# Designing a minibinder against creatininase

The target was a bacterial creatininase, an enzyme that converts creatinine to creatine. The sequence used may cover only one domain.

Target sequence: MDKLIINNMTWPELEAEMEHIKVALVPVGSCEQHGPNTTFATDAARAAAYAEKLAVRCKNKVVVFPCVNYGLSLHHMDFPGTVTLQVETMMHLLVDIGVSIAQHGIRKILFLNAHGGNFPALEGAVISLKQNHEIDAYWSAVGSEISLGGLTGLPKLNGHACEVETSSCLYLCPETVRSERVPGIIQDSMLTHDSFVKGGAAWSWKNDASLNGALGDARKATYEIGKKMTEDSLDYMEKIVDEIIGRP

The binder was a helical miniprotein of 93 residues.

Starting sequence: SDEETDKALNELQEKLTPDELLNQFAAVAIGLGEYKNPHDALRIVRVARKMLKENGKVDFAEVRKEASKVVSDKAFLKEVLRSFAETLEYLFQ

Predicted starting complex, target first:
Amino acid sequence: MDKLIINNMTWPELEAEMEHIKVALVPVGSCEQHGPNTTFATDAARAAAYAEKLAVRCKNKVVVFPCVNYGLSLHHMDFPGTVTLQVETMMHLLVDIGVSIAQHGIRKILFLNAHGGNFPALEGAVISLKQNHEIDAYWSAVGSEISLGGLTGLPKLNGHACEVETSSCLYLCPETVRSERVPGIIQDSMLTHDSFVKGGAAWSWKNDASLNGALGDARKATYEIGKKMTEDSLDYMEKIVDEIIGRP
Amino acid sequence: SDEETDKALNELQEKLTPDELLNQFAAVAIGLGEYKNPHDALRIVRVARKMLKENGKVDFAEVRKEASKVVSDKAFLKEVLRSFAETLEYLFQ
């Protein structure tokens, strides 16, 4: 088998490939609002589709595990339908997934994250996997969310339910995208600008960022931009996977 | 450089209406800041919004100067401005 996606395999099929597998890919998403422009499945569908495209490039050196469909979305809870995990719950979930995979002999794990709010749980999980279980664990954002700071030359394309993210969805998960799309309704946040205290006041996407949940203007999204962003990102991520494989 | 970034942004904003500029800038700042620096992201957007209300356009050298007075993480501010320029260049090519 040239690409290994565990949802499409039986256990004897996986066993036959085990000697080739070097890294487990675990997509990580959320269940959160994306304005009126894309569905609640946006992050999970993007992460899963991205991981499958990466597996095509990396062939049998990687195996893709099922996507984690719930994340840390507390700041989106003012929009109905959003589900959030507690940070401890999500960290333990990610650790349990990593430990289970490593017990089968796949001791390098890359979490592919489509939701920025998952950061605290991802950081805690990869540290715990390394420190407490001696598992070589990493996480990276999917697509254009990778911080590029000059390391790769790829642009840093960010937003929420905007033209950039919606373009990504048109390529990766078109079923999540609505044909009638709208620009964001940007809030004038009531949070004070005088606070330098870490942790700060709690914040709300609806009250502090966007009344309708979206940023930017998803009407400008195109399949062509989504394809270019995704494929440029996959070029970079394939090199990252090779680097992970080469580490002791 | 910071100066090259600010010059590029001042030129590229001419391709956008004020509402489009604010929406796109908010998308970059809040998208980058969501998991690490949400309050700094909101402060940066507020600086740009104020300039748009007062002048009808933004001077990104002044955004850098004024936002640096109110953010807790000046490296994050630099990243927001660079990422915005890169995003606009990518989208407009």

The site spanned both helices and loops of the target. It offered aromatic surfaces at F119, W203 and W205, aliphatic ones at I186, L215 and M229, and charges at K156, E163, D188 and K220. The binder met it mainly with helices 2, 3 and 5.

Every structure and binding outcome here was a computed prediction, and none was measured. Each round made replacements in the parent sequence, meaning the best design so far, and was judged against it. Replacements came in pairs, so their separate effects could only be inferred.

## Round 1: L16Q and E34M

My read on the prediction for L16Q with E34M was a probable loss in affinity. Binder E34, in helix 2, had hydrogen-bonded to target H75 and H76. Methionine still lay against target W203 and W205 but gave up both histidines. In a binder loop, Q16 gained a hydrogen bond to target K220, which apparently did not compensate. The parent sequence stayed.

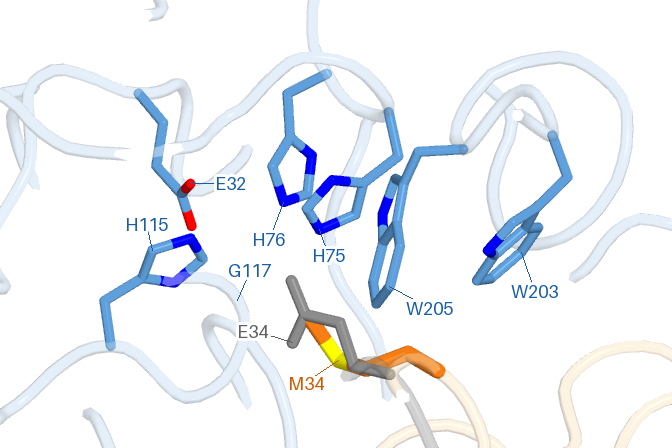
Binder E34M, with the old side chain gray, the new one orange, and target residues including H75, H76, W203 and W205 blue. The close-ups each come from a single predicted structure, whose polar contacts are dashed; a bond that most other predictions lack is treated as absent in the text.

## Round 2: P38D and S72H

The predicted effect of P38D with S72H was unfavorable, and neither was kept. Binder D38, in helix 3, added a hydrogen bond to target W203, and loop residue H72 made one to target D194. However, binder E34 lost contact with target H76 and W205, and its neighbor Y35 shifted. That disturbance may have outweighed the new bonds.

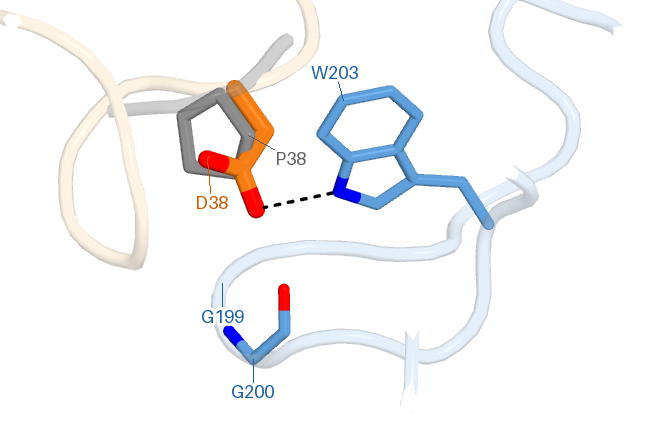
Binder P38D beside target G199, G200 and W203.

## Round 3: N23F and R43L

Given N23F and R43L, the model expected greatly diminished binding, and the pair was dropped. Binder N23, in helix 2, had nestled against target I186 and G216, with a hydrogen bond joining its backbone to that of G216. Binder R43, in helix 3, had only grazed the target. The variant could not be placed reliably, so there were no new contacts to interpret. A phenyl ring may have been too bulky where the backbones came so close.

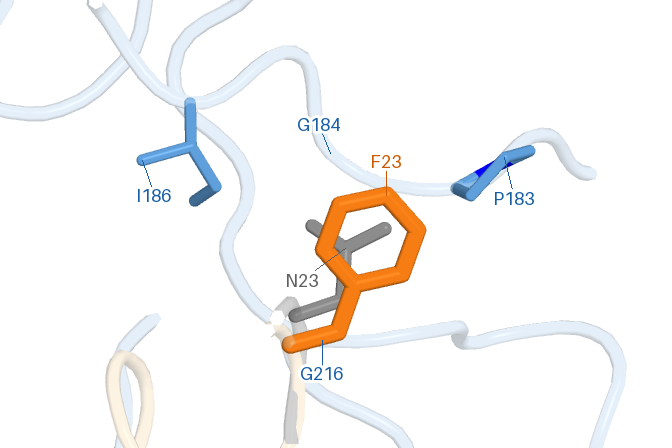
Binder N23F with target P183, G184, I186 and G216.

## Round 4: P38S and R46K

Following P38S and R46K, the modeled complex showed essentially unchanged binding. In binder helix 3, S38 stayed against target W203 and hydrogen-bonded to it. Binder K46 formed a salt bridge with target D188 and a hydrogen bond to the S189 backbone, where arginine had made little contact. Exposed polar bonds compete with water, which may explain why they added so little. The parent sequence was retained.

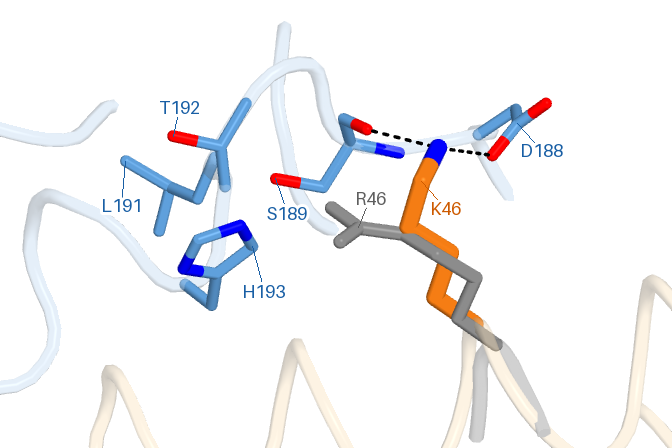
Binder R46K near target D188, S189 and T192.

## Round 5: L32Q and E34V

L32Q with E34V probably impaired binding, according to the model. In helix 2, binder L32 had rested on target K156 and N158, which glutamine hardly reached. Binder V34, like methionine earlier, kept the target tryptophans and lost the histidines. Binder Y35 picked up a hydrogen bond to target H75, but the net fit seemed poorer, and both replacements were discarded.

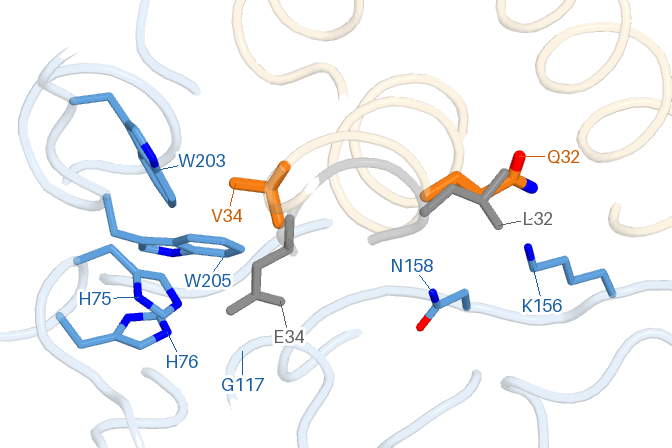
Binder E34V and L32Q with target H75, H76, K156, N158, W203 and W205.

## Round 6: R46V and Q93G

The model said that R46V with Q93G weakened the interface, so the parent sequence stood. Binder position 46 was marginal to the interface before and after, and the terminal Q93 had only brushed target K228. Binder E86 also slipped off target P155, but these small changes did not explain the result well. Valine's low preference for helices may have contributed.

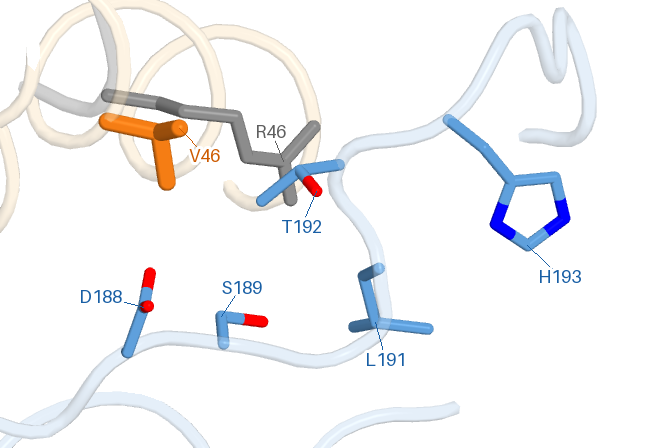
Binder R46V near target D188, S189 and T192.

## Round 7: A27L and Y90I

I read the prediction for A27L with Y90I as probably no real difference. Binder L27, in helix 2, kept target L215 and also reached G159 and C162. In helix 5, binder I90 moved to target G153 and L154, giving up tyrosine's packing and its hydrogen bonds to D232 and the M229 backbone. The salt bridge from binder E20 to target K220 also disappeared. Gains and losses may have canceled, and neither replacement was kept.

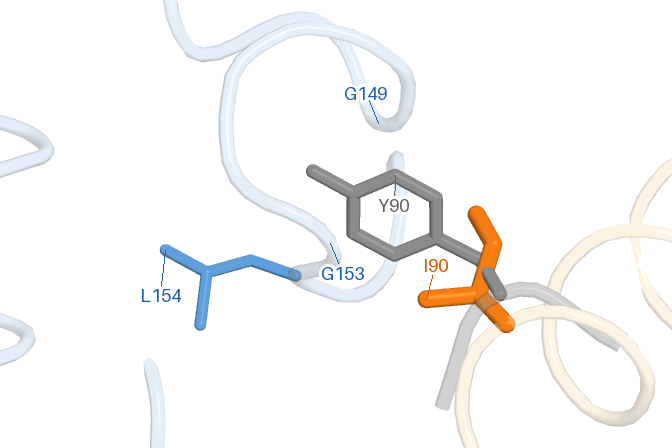
Binder Y90I with target G149, G153 and L154, the old binder overlaid on the new pose.

## Round 8: E34R and Y35R

The computed effect of E34R with Y35R was strongly unfavorable. Binder R34 found the backbone of target G159 but lost H75, H76 and W205, while binder R35 kept target F119 and lost G116. Contacts from helix 5 loosened too. Adjacent long, positive side chains were plausibly a poor match for this patch of aromatic rings and glycines. The pair was rejected.

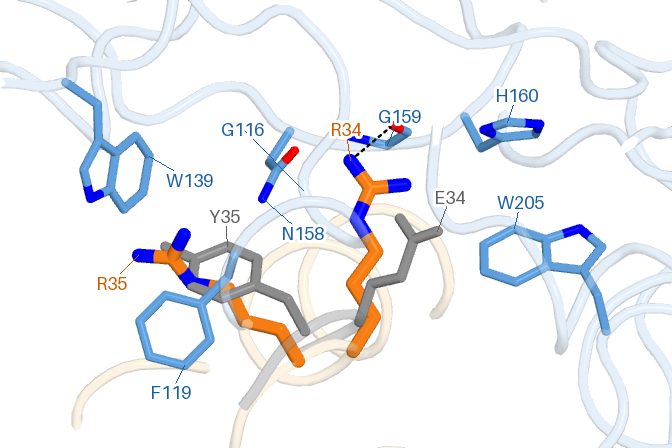
Binder E34R and Y35R with target G116, F119, G159 and W205.

## Round 9: Y35I and L91V

Given Y35I and L91V, the model expected roughly unaltered binding. Binder I35 touched target G117 in place of G116 and F119, and the shorter V91, in helix 5, nearly lost target V164. Binder R46 gained a salt bridge to target D188. An aromatic ring at binder position 35 therefore seemed dispensable, although the parent sequence remained in place.

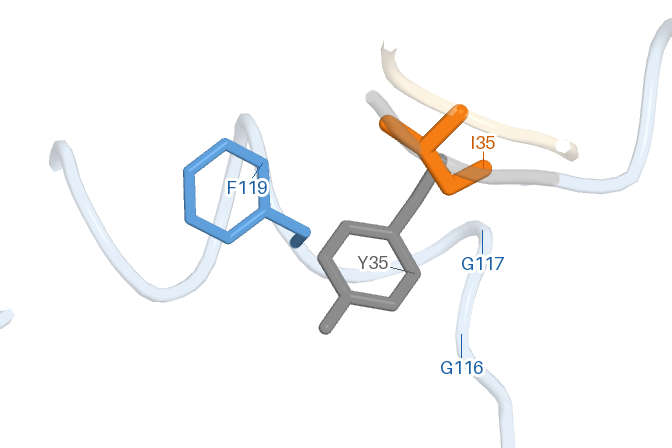
Binder Y35I beside target G116, G117 and F119.

## Round 10: E20K and E86N

Following E20K and E86N, the complex showed impaired predicted binding, and neither was adopted. Binder E20, in helix 2, had formed a salt bridge with target K220, and lysine put a like charge there instead. Binder N86 touched target P155 just as glutamate had. The charge reversal was thus the likelier cause.

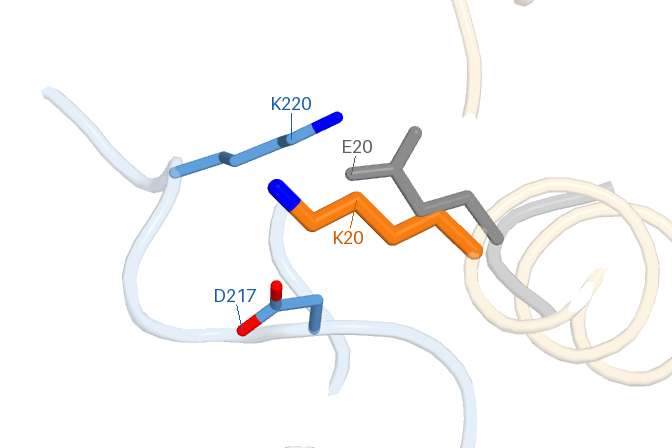
Binder E20K facing target D217 and K220.

## Round 11: N23S and L42F

N23S with L42F probably improved binding, by the model's estimate. Binder S23 preserved the backbone hydrogen bond to target G216 and added side-chain bonds to the backbones of G184 and G216. A small polar residue seemed to suit this close approach, consistent with the phenylalanine result in round 3.

In helix 3, binder F42 kept leucine's contacts with target S189 and D208, and its broader ring reached the hydrophobic L191 and W203. Either change could have supplied the gain, and both entered the parent sequence.

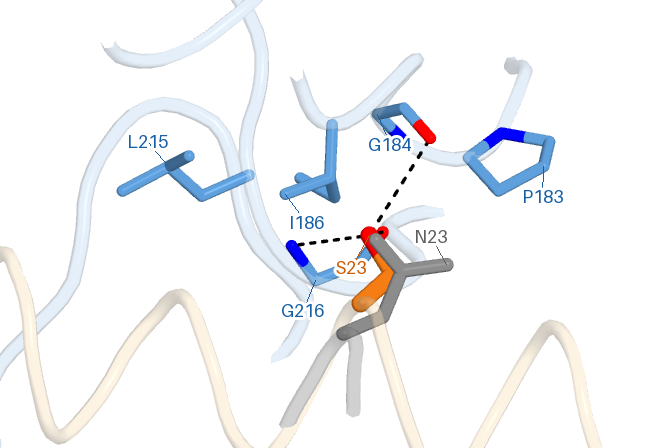
Binder N23S with target G184, I186, L215 and G216.

## Round 12: R46K and L91I

The model said that R46K with L91I strengthened the interface, and both were carried forward. The contacts did not show why. In this parent sequence, binder R46 already bonded to target D188 and the S189 backbone, and lysine did the same while losing M190. Binder I91 kept target E163 and I225 but lost V164. R46K had been part of a neutral pair in round 4, so its partner or the surrounding sequence may have mattered.

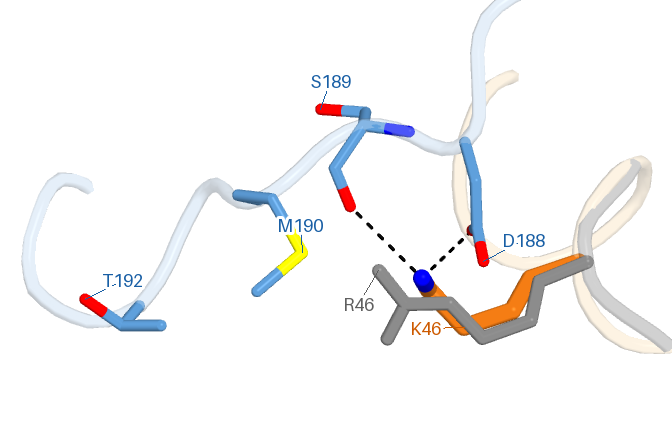
Binder R46K with target D188, S189, M190 and T192.

## Round 13: E34W and Y90E

My read on E34W with Y90E was a large predicted loss in affinity. Binder W34 spread over target H115, G116 and G117 as well as H75 and the tryptophans, but no longer hydrogen-bonded to H75. Binder E90 lost tyrosine's hold on target P155, I225 and M229. A charge probably suited that nonpolar patch poorly, and the tryptophan may have crowded its site despite touching more of it. The parent sequence was unchanged.

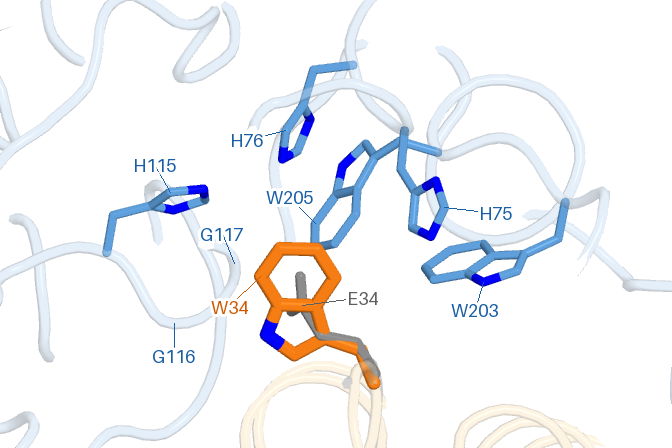
Binder E34W among target H75, H115, G116, G117, W203 and W205.

## Round 14: E34G and Y90L

The predicted effect of E34G with Y90L was favorable, and both joined the parent sequence. Binder G34 hydrogen-bonded to target W203 through its backbone. Binder L90 lost tyrosine's hydrogen bond but still covered target P155, I225 and M229, suggesting that hydrophobic packing mattered most there. Elsewhere, binder Q24 gained a hydrogen bond to target K220.

Glutamate's bonds to the target histidines were evidently not essential. Methionine, valine, arginine and tryptophan may all have taken up room at binder position 34 without replacing those bonds, whereas glycine let the backbone approach. None was tested alone.

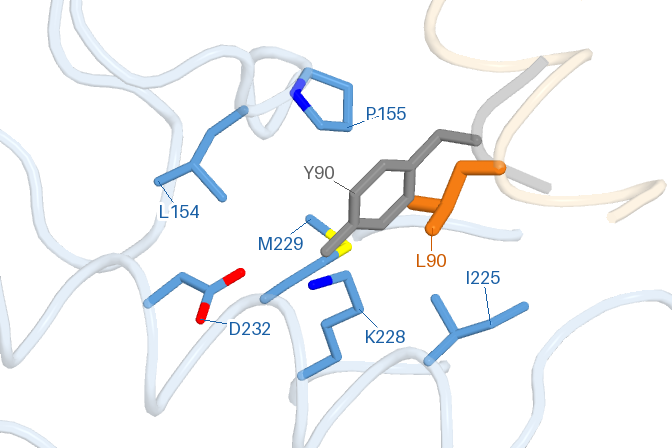
Binder Y90L with target P155, I225, K228 and M229.

## Round 15: Q24Y and T87L

Given Q24Y and T87L, the model expected sharply diminished binding, and the pair was set aside. In helix 2, binder Y24 touched the same residues as glutamine but lost the hydrogen bonds to target E163 and K220. The nearby salt bridge from binder E20 also broke. In helix 5, binder L87 gained contact with target L157 and E163, while binder L90 left target M229. Covering charged groups without satisfying them may have been costly.

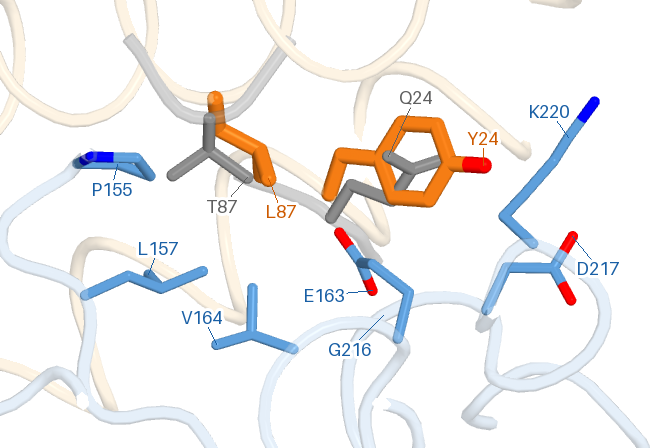
Binder Q24Y and T87L with target L157, E163, G216, D217 and K220.

## Round 16: D40G and F42P

Following D40G and F42P, predicted binding was severely impaired, and no dependable arrangement of the complex emerged. Binder D40 had only skimmed target V197, but F42 had been seated among target S189, L191, W203, D208 and A209. Proline removed that ring, and since both proline and glycine tend to destabilize helices, helix 3 itself may have suffered. Neither replacement was kept.

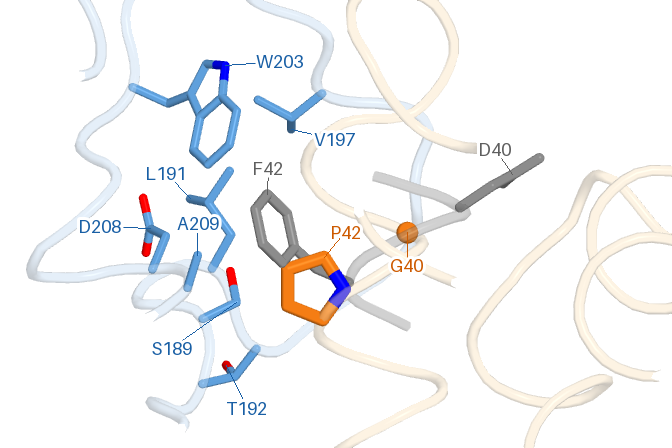
Binder F42P and D40G with target S189, L191, V197, W203, D208 and A209.

## Round 17: Q24I and K36L

Q24I with K36L probably impaired binding, the model indicated, and the parent sequence stayed. Binder I24, like tyrosine before it, kept its neighbors but could not hydrogen-bond to target E163 or K220. Binder L36, also in helix 2, held target F119 and added L154. Together with round 15, this suggested that glutamine's amide, which both donates and accepts hydrogen bonds, suited that pair of opposite charges.

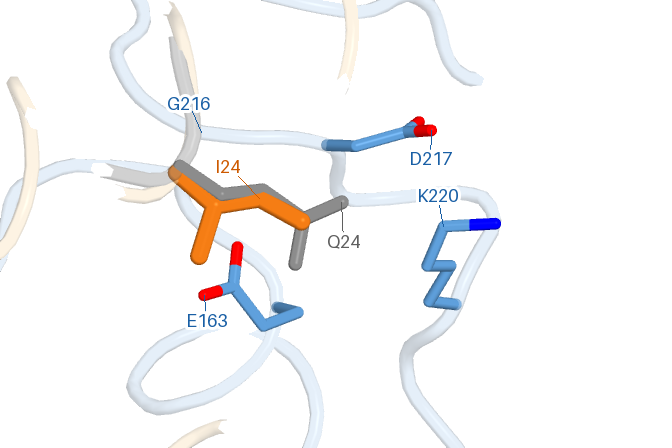
Binder Q24I with target E163, G216, D217 and K220.

## The final design

The best design came from round 14 and carried N23S, E34G, L42F, R46K, Y90L and L91I. It was predicted to bind far better than the starting sequence, with a confidently modeled interface.

Final sequence: SDEETDKALNELQEKLTPDELLSQFAAVAIGLGGYKNPHDAFRIVKVARKMLKENGKVDFAEVRKEASKVVSDKAFLKEVLRSFAETLELIFQ

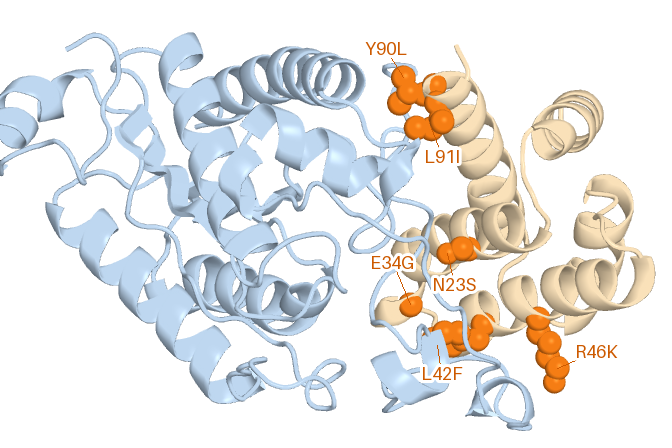
The whole final complex, with the target pale blue, the binder pale orange, and side chains that differ from the start shown as orange spheres.

## What this target wanted from a binder

Along binder helix 2, the predictions favored an acidic residue at 20 facing target R219 and K220, a small hydrogen-bonding residue at 23 against the G184 and G216 backbones, and glutamine at 24 between target E163 and K220. Binder A26, A27 and I30 supplied nonpolar contact around target I186, W205 and L215. Glycine at binder 34, beside target W203, belonged to the best combination, while position 35 appeared to accept isoleucine as well as tyrosine.

On helix 3, they favored an aromatic ring at binder 42 against target L191 and W203, with basic residues at 43, 46 and 49 hydrogen-bonding along the target stretch from I186 to F196. On helix 5, they favored a hydrophobic residue at binder 90 over target P155, I225 and M229, accompanied by isoleucine at 91 and a salt bridge from binder E79 to target K156.

The disfavored binders carried bulk at 23, a side chain other than glutamate at 34, positive charge at 20, negative charge at 90, no amide at 24, or poor helix formers in helix 3. Each of these preferences was inferred from paired replacements, and added contacts alone were an unreliable guide to predicted binding.